Our target was an ImmA/IrrE family metallo-endopeptidase from Corynebacterium, or possibly one domain of it.

Target sequence: MGITVEDDYHGHLHPGDLGGYIHHNRLILLDPTLGAVNRRCTLAHELAHAIRGDIPSGNPHFDARAERAADQIAAELLISPTEYAAAETIYGPHTGAIARELGVTTHLLTVWRELFERARA

We started from this 77-residue minibinder: NKKKKKEEEEEEEEELFEEFKRFFLKMLKGAPEAKKEELKSIFADAVDKAEDIESPKERQKFMIEKLMELIEAAKKQ

The predicted pose of the binder on its target:
Amino acid sequence: MGITVEDDYHGHLHPGDLGGYIHHNRLILLDPTLGAVNRRCTLAHELAHAIRGDIPSGNPHFDARAERAADQIAAELLISPTEYAAAETIYGPHTGAIARELGVTTHLLTVWRELFERARA
Amino acid sequence: NKKKKKEEEEEEEEELFEEFKRFFLKMLKGAPEAKKEELKSIFADAVDKAEDIESPKERQKFMIEKLMELIEAAKKQ
Repeated sequence: MGITVEDDYHGHLHPGDLGGYIHHNRLILLDPTLGAVNRRCTLAHELAHAIRGDIPSGNPHFDARAERAADQIAAELLISPTEYAAAETIYGPHTGAIARELGVTTHLLTVWRELFERARA
Repeated sequence: NKKKKKEEEEEEEEELFEEFKRFFLKMLKGAPEAKKEELKSIFADAVDKAEDIESPKERQKFMIEKLMELIEAAKKQ
């Protein structure tokens, strides 16, 4: 395996990207300006790519599928049903407040909710 | 100044190590009760061995490998 994490001080990430996984190098890159919550979520997302062994295909359809799959794995790494239920009891359905309480981005919380709702259906 | 810089790099590496431990703990909390003893054993062993690794890069490689083992163990029936 041999995966390592480095901050992207040399500008290898595309503009707007918070992180990346480079399978050939077994390397996770993170935007060095990330705050703690964004860093946590981006690390989980890039670790998900490493778990999947993802390599960019150049095909937008396959790459979009890989991104959705990585988000789903990341959400499951970071959010538990018990903690979510407790936060929802306190804050109601307010996504931003729950995400702040759980220490995750609203994006990953939304991904997690979609997974959880599908599993209950 | 050189010592100060090294302390900051060590702090960043320790925060990353703490994030890996956080991932382990989240997975334990979400795991079926029947699997918690196995996963807890994997976690405790990984942390203990990782603390003996001097190289931050090698420690990262070790912890990520153990996270993947934990994920596999959590998924097995």

The site on the target included a short strand near the N-terminus, hydrophobic helix residues such as L43, L47, I51 and L77, and the charged R40, E76 and E83. The binder faced it with helices 1 and 3. Every structure and outcome you will meet here was a model's prediction, not a measurement.

## Mutant 1: R22L

We began with R22L in helix 1, where the binder's arginine lay against the like-charged target R40. The variant was predicted to be about as good a binder as the current lead, our starting design, which stayed. Leucine only grazed R40, so relief from repulsion may have offset lost packing.

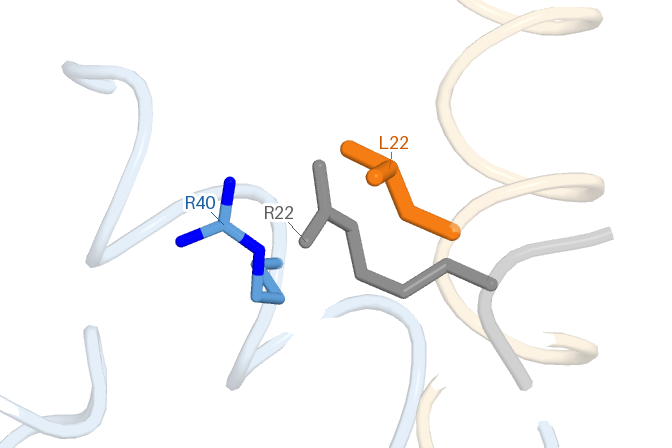
R22L beside target R40, with the old side chain gray, the new one orange and target residues blue. Here and below, any dashes link polar atoms that lie close in one sampled model; the text goes by what most predictions agree on, which may be fewer bonds.

## Mutant 2: I64V

I64V shortened a helix 3 isoleucine that rested on target I3. With valine there, the binder was predicted to hold the target more loosely. No reliable pose emerged, but the missing carbon may have been needed to reach I3.

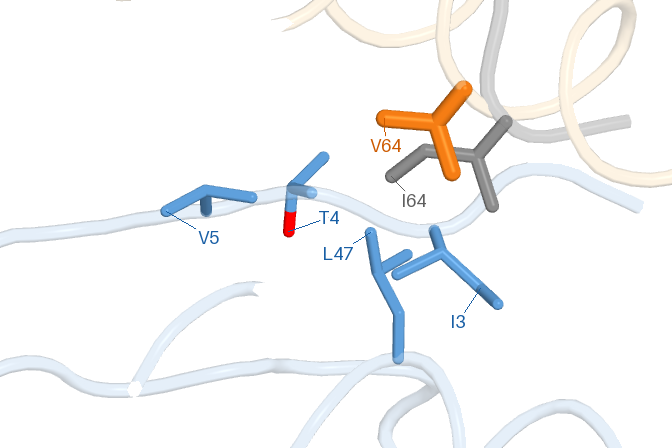
I64V with target I3, T4, V5 and L47.

## Mutant 3: F23K

F23K replaced a helix 1 ring nestled among target L43, A44, L47 and L78. It likely made the binder much looser than the current lead. The complex could not be modelled confidently; presumably this greasy pocket offered nothing to compensate a buried charge.

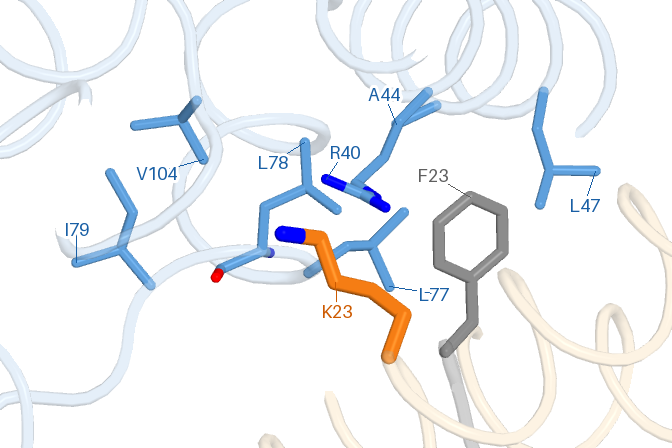
F23K laid onto the earlier pose, with target residues including A44, L47, L77 and L78.

## Mutant 4: M68Y

M68Y changed a helix 3 methionine touching target M1, I3 and I51. Against the current lead, it likely lost on binding by a wide margin. Its placement was uncertain, but a rigid ring may have been too bulky for that space.

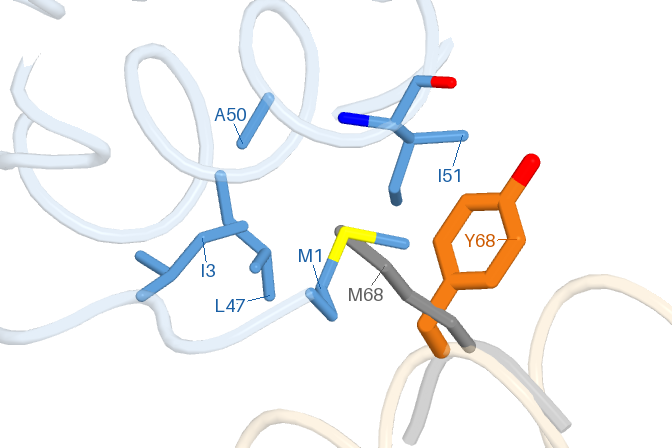
M68Y laid onto the earlier pose, with target M1, I3, L47, A50 and I51.

## Mutant 5: E19R

E19R reversed the charge of a helix 1 glutamate that formed a salt bridge with target R40. Predicted affinity stood below that of the current lead. There was no dependable pose, though attraction to R40 had probably become repulsion.

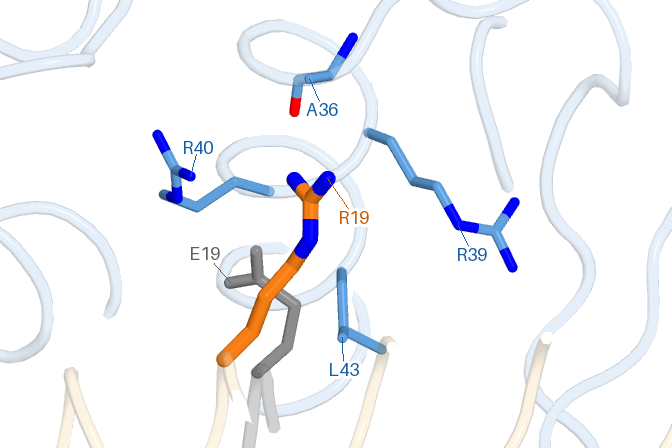
E19R laid onto the earlier pose, with target A36, R39, R40 and L43.

## Mutant 6: K61S

K61S trimmed a helix 3 lysine lying across target G2 and T4. This variant was predicted to be a better binder, and it became the current lead. Serine still touched G2 and hydrogen-bonded to the backbone of target I3, while binder F23 and K26 gained contact with target L77. A short polar side chain seemed to suit that exposed backbone.

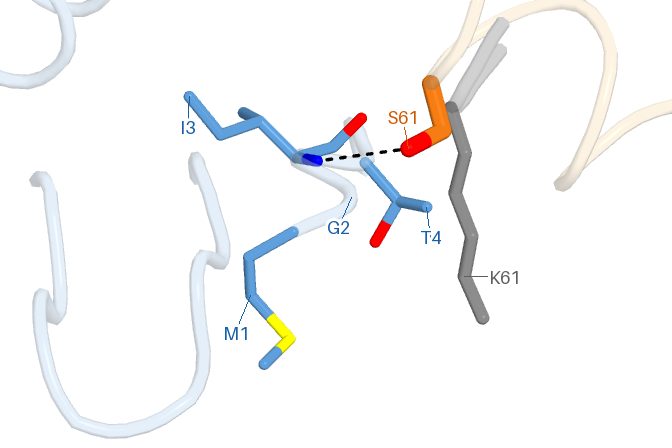
K61S with target M1, G2, I3 and T4.

## Mutant 7: G30N

G30N added a side chain in helix 1, where glycine had merely brushed target S80 and P81. With it, the binder was predicted to grip more tightly, so we carried it forward alongside K61S. Asparagine hydrogen-bonded to target W112 and the backbones of target E76 and I79. An amide can both donate and accept hydrogen bonds, which probably suited this polar corner.

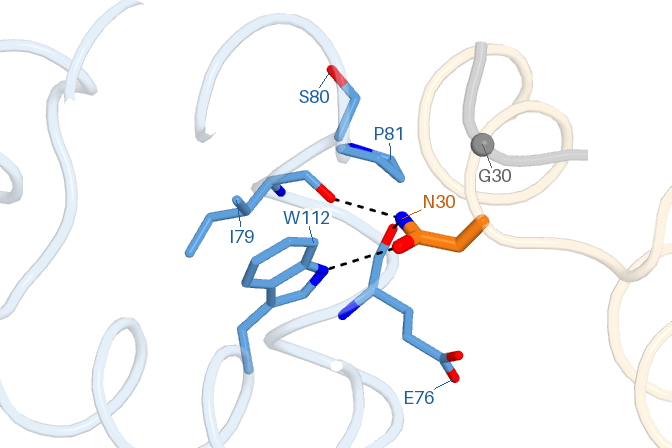
G30N with target E76, I79, S80, P81 and W112.

## Mutant 8: E13Y

E13Y replaced a helix 1 glutamate with no lasting target contact. It likely made the binder far looser than the current lead. Tyrosine found no partner either. Binder F20 and K26 lost contacts, but nothing at position 13 itself explained the drop.

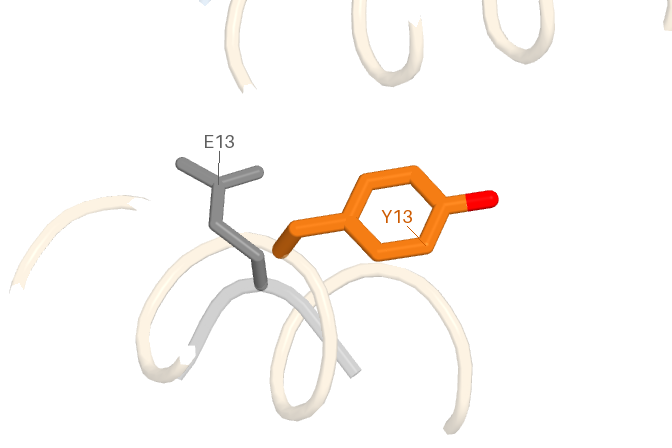
E13Y, with no target residue near enough to draw.

## Mutant 9: M68I

M68I revisited a binder methionine that by now touched only target I51. It likely tied on binding, and the current lead stayed. Isoleucine kept that contact, suggesting that the position accepted aliphatic side chains more readily than tyrosine's ring.

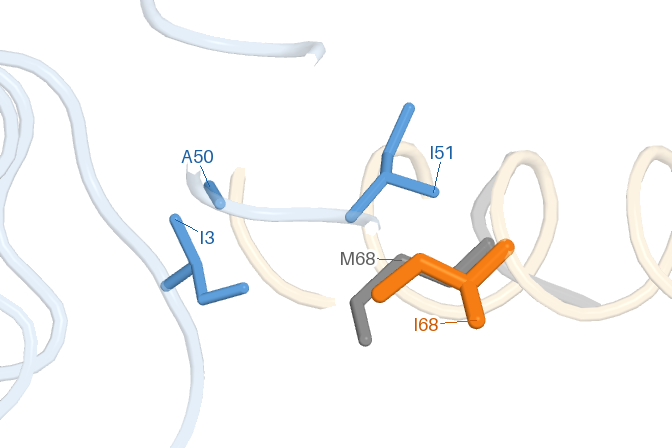
M68I with target I3, A50 and I51.

## Mutant 10: K75Y

K75Y replaced a helix 3 lysine paired with target E76. Computed affinity fell far below that of the current lead. Tyrosine made no steady contact, and several helix 1 contacts slipped, so the salt bridge may have helped seat the whole binder.

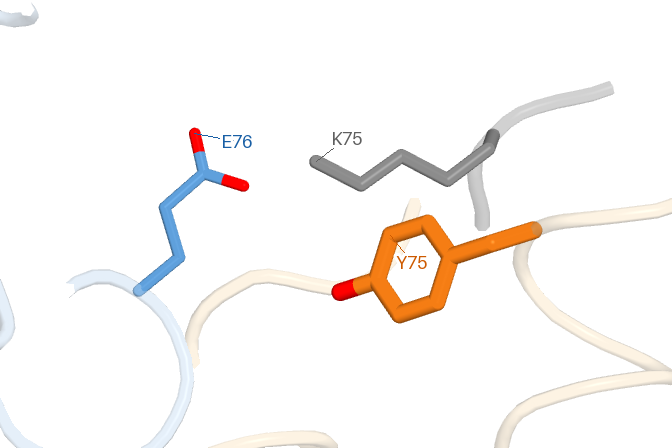
K75Y beside target E76.

## Mutant 11: F20L

F20L changed a helix 1 phenylalanine then resting on target L47. The variant was predicted to be a worse binder than the current lead. Leucine scarcely reached L47, and the salt bridge from binder K75 also disappeared. The ring's reach probably mattered.

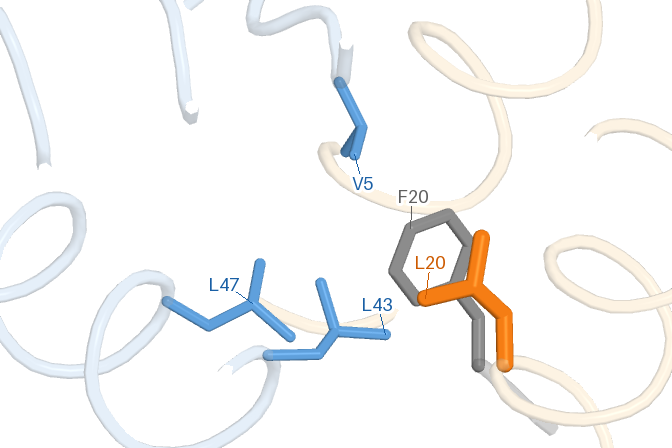
F20L with target V5, L43 and L47.

## Mutant 12: E19Y

E19Y returned to the binder glutamate paired with target R40. With tyrosine, modelled binding was much looser, and no trustworthy pose was found. Since arginine had also done worse here, the likeliest common cause was the missing negative charge.

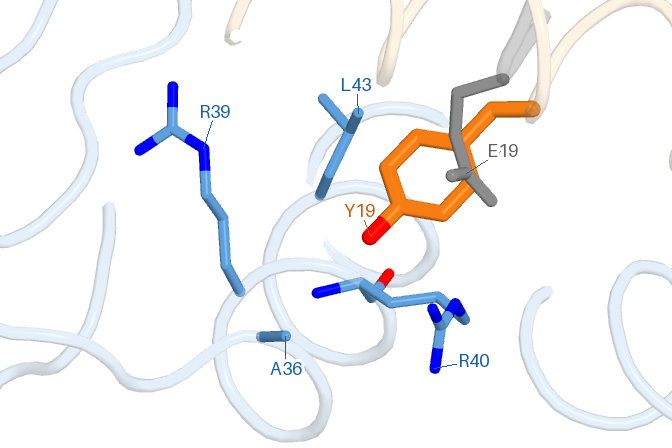
E19Y with target A36, R39, R40 and L43.

## Mutant 13: N30M

N30M replaced the binder asparagine hydrogen-bonded to target E76, I79 and W112. It likely left the binder much looser than the current lead. Its pose was unresolved, but methionine, like glycine, lacked the amide, pointing to those hydrogen bonds rather than mere bulk as asparagine's advantage.

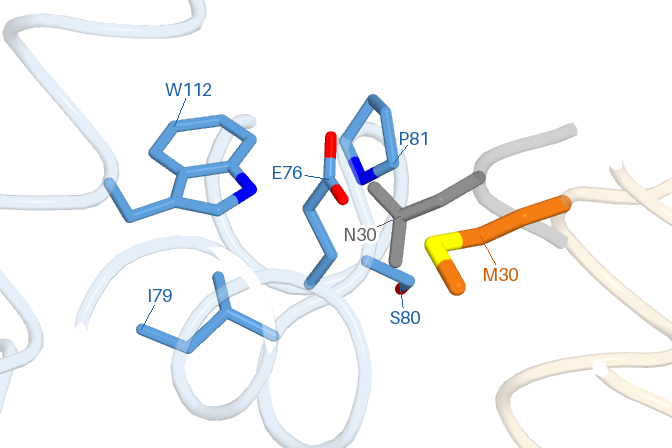
N30M with target E76, I79, S80, P81 and W112.

## Mutant 14: F23L

F23L replaced the binder ring now contacting target L43, A44, L47 and L77. Against the current lead, it likely lost heavily on binding. Leucine only skimmed target L47 and L78. Taken with the lysine mutant, this suggested that the pocket needed a side chain both hydrophobic and large.

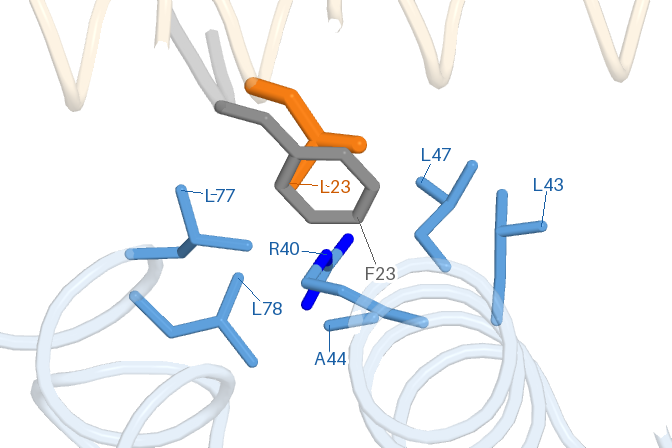
F23L with target R40, L43, A44, L47, L77 and L78.

## Mutant 15: I71V

I71V shortened a helix 3 isoleucine that sat against target I51. Predicted affinity stood far above that of the current lead, and this mutation joined K61S and G30N. Valine kept the same partner, so the contacts did not explain the gain. Perhaps the smaller side chain eased a tight fit.

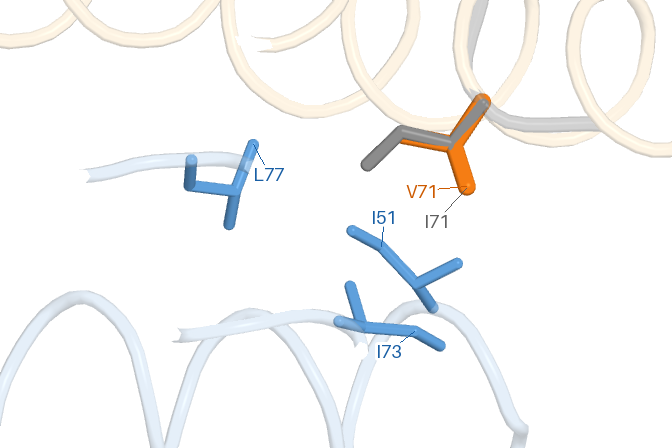
I71V with target I51, I73 and L77.

## Mutant 16: E54K

E54K reversed a charge in a binder loop that had no steady target contact. The variant was predicted to bind about as well as the current lead, which we kept. Lysine also stayed clear of the target, probably leaving its charge little to act on.

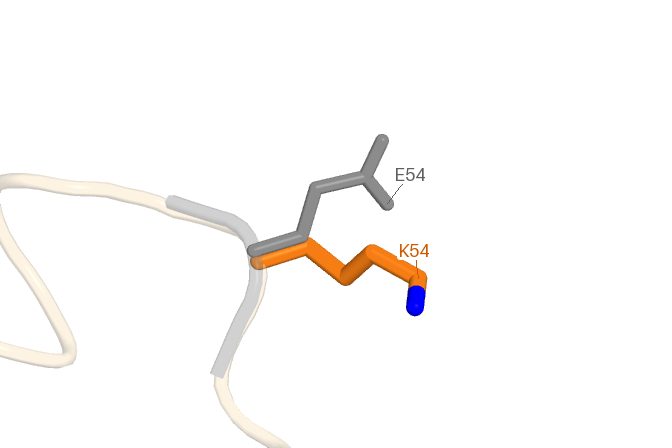
E54K, with no target residue near enough to draw.

## Mutant 17: M27A

M27A cut back a helix 1 methionine that lay on target E76 and L77 and shared a backbone hydrogen bond with E76. With alanine, the binder was predicted to hold on far more loosely. Only a faint touch on L77 remained, so the long side chain had probably filled space that a methyl group could not.

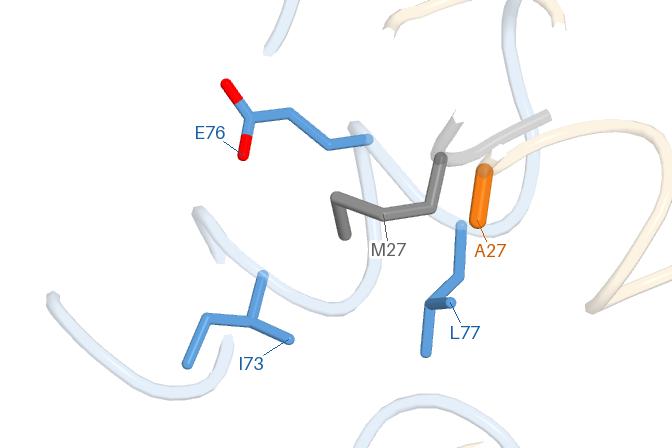
M27A with target I73, E76 and L77.

## Mutant 18: L16D

L16D put a charge in helix 1, where leucine had contacted target V5. It likely made the binder looser than the current lead. Aspartate formed a salt bridge with target R39, but this apparently did not repay the lost hydrophobic contact.

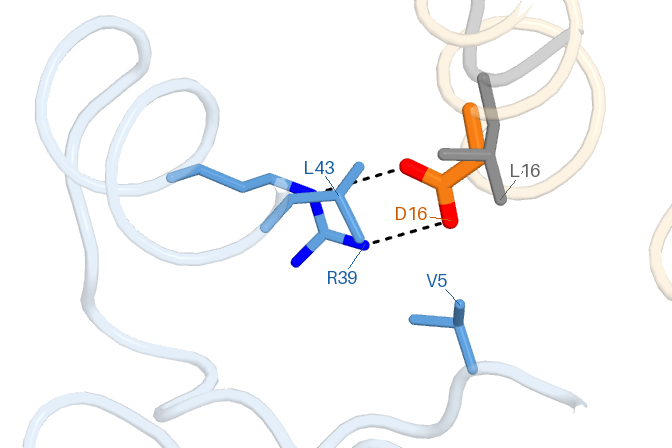
L16D with target V5, R39 and L43.

## What this target wanted

The best design carried K61S, G30N and I71V. It had a confidently modelled interface and was predicted to bind far better than the starting design.

Final sequence: NKKKKKEEEEEEEEELFEEFKRFFLKMLKNAPEAKKEELKSIFADAVDKAEDIESPKERQSFMIEKLMELVEAAKKQ

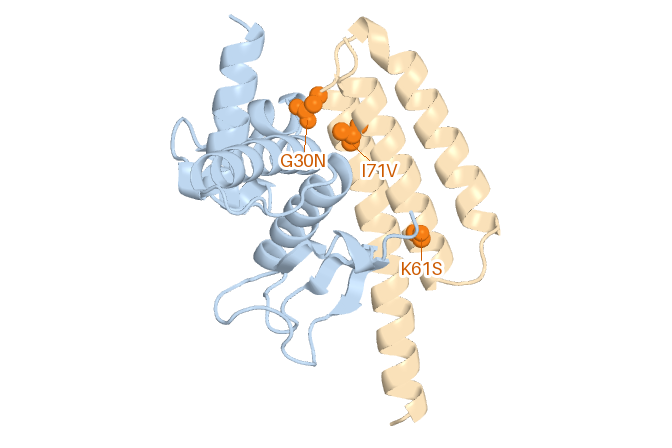
The final complex, with the target pale blue, the binder pale orange and the side chains changed from the start as orange spheres.

So what should you take away? The predictions favored a hydrophobic center with closely matched side chains. On the binder, that meant phenylalanine at 23 against target L43, A44, L47 and L77, another at 20 against target L47, methionine at 27 on target L77, and leucine at 16 on target V5. In helix 3, position 64 preferred isoleucine to valine, position 71 preferred the reverse, and position 68 took methionine or isoleucine.

Around that center, the predictions favored specific polar partners: binder E19 for target R40, binder K75 for target E76, a serine at 61 for the backbone of target I3, and an asparagine at 30 for target W112 and the nearby backbone. Binder positions 22 and 54 tolerated the changes tried.

They argued against shrinking the helix 1 hydrophobic residues, putting charge at 16 or 23, placing tyrosine at 13 or 68, and giving up the salt bridges at 19 and 75 or the amide at 30.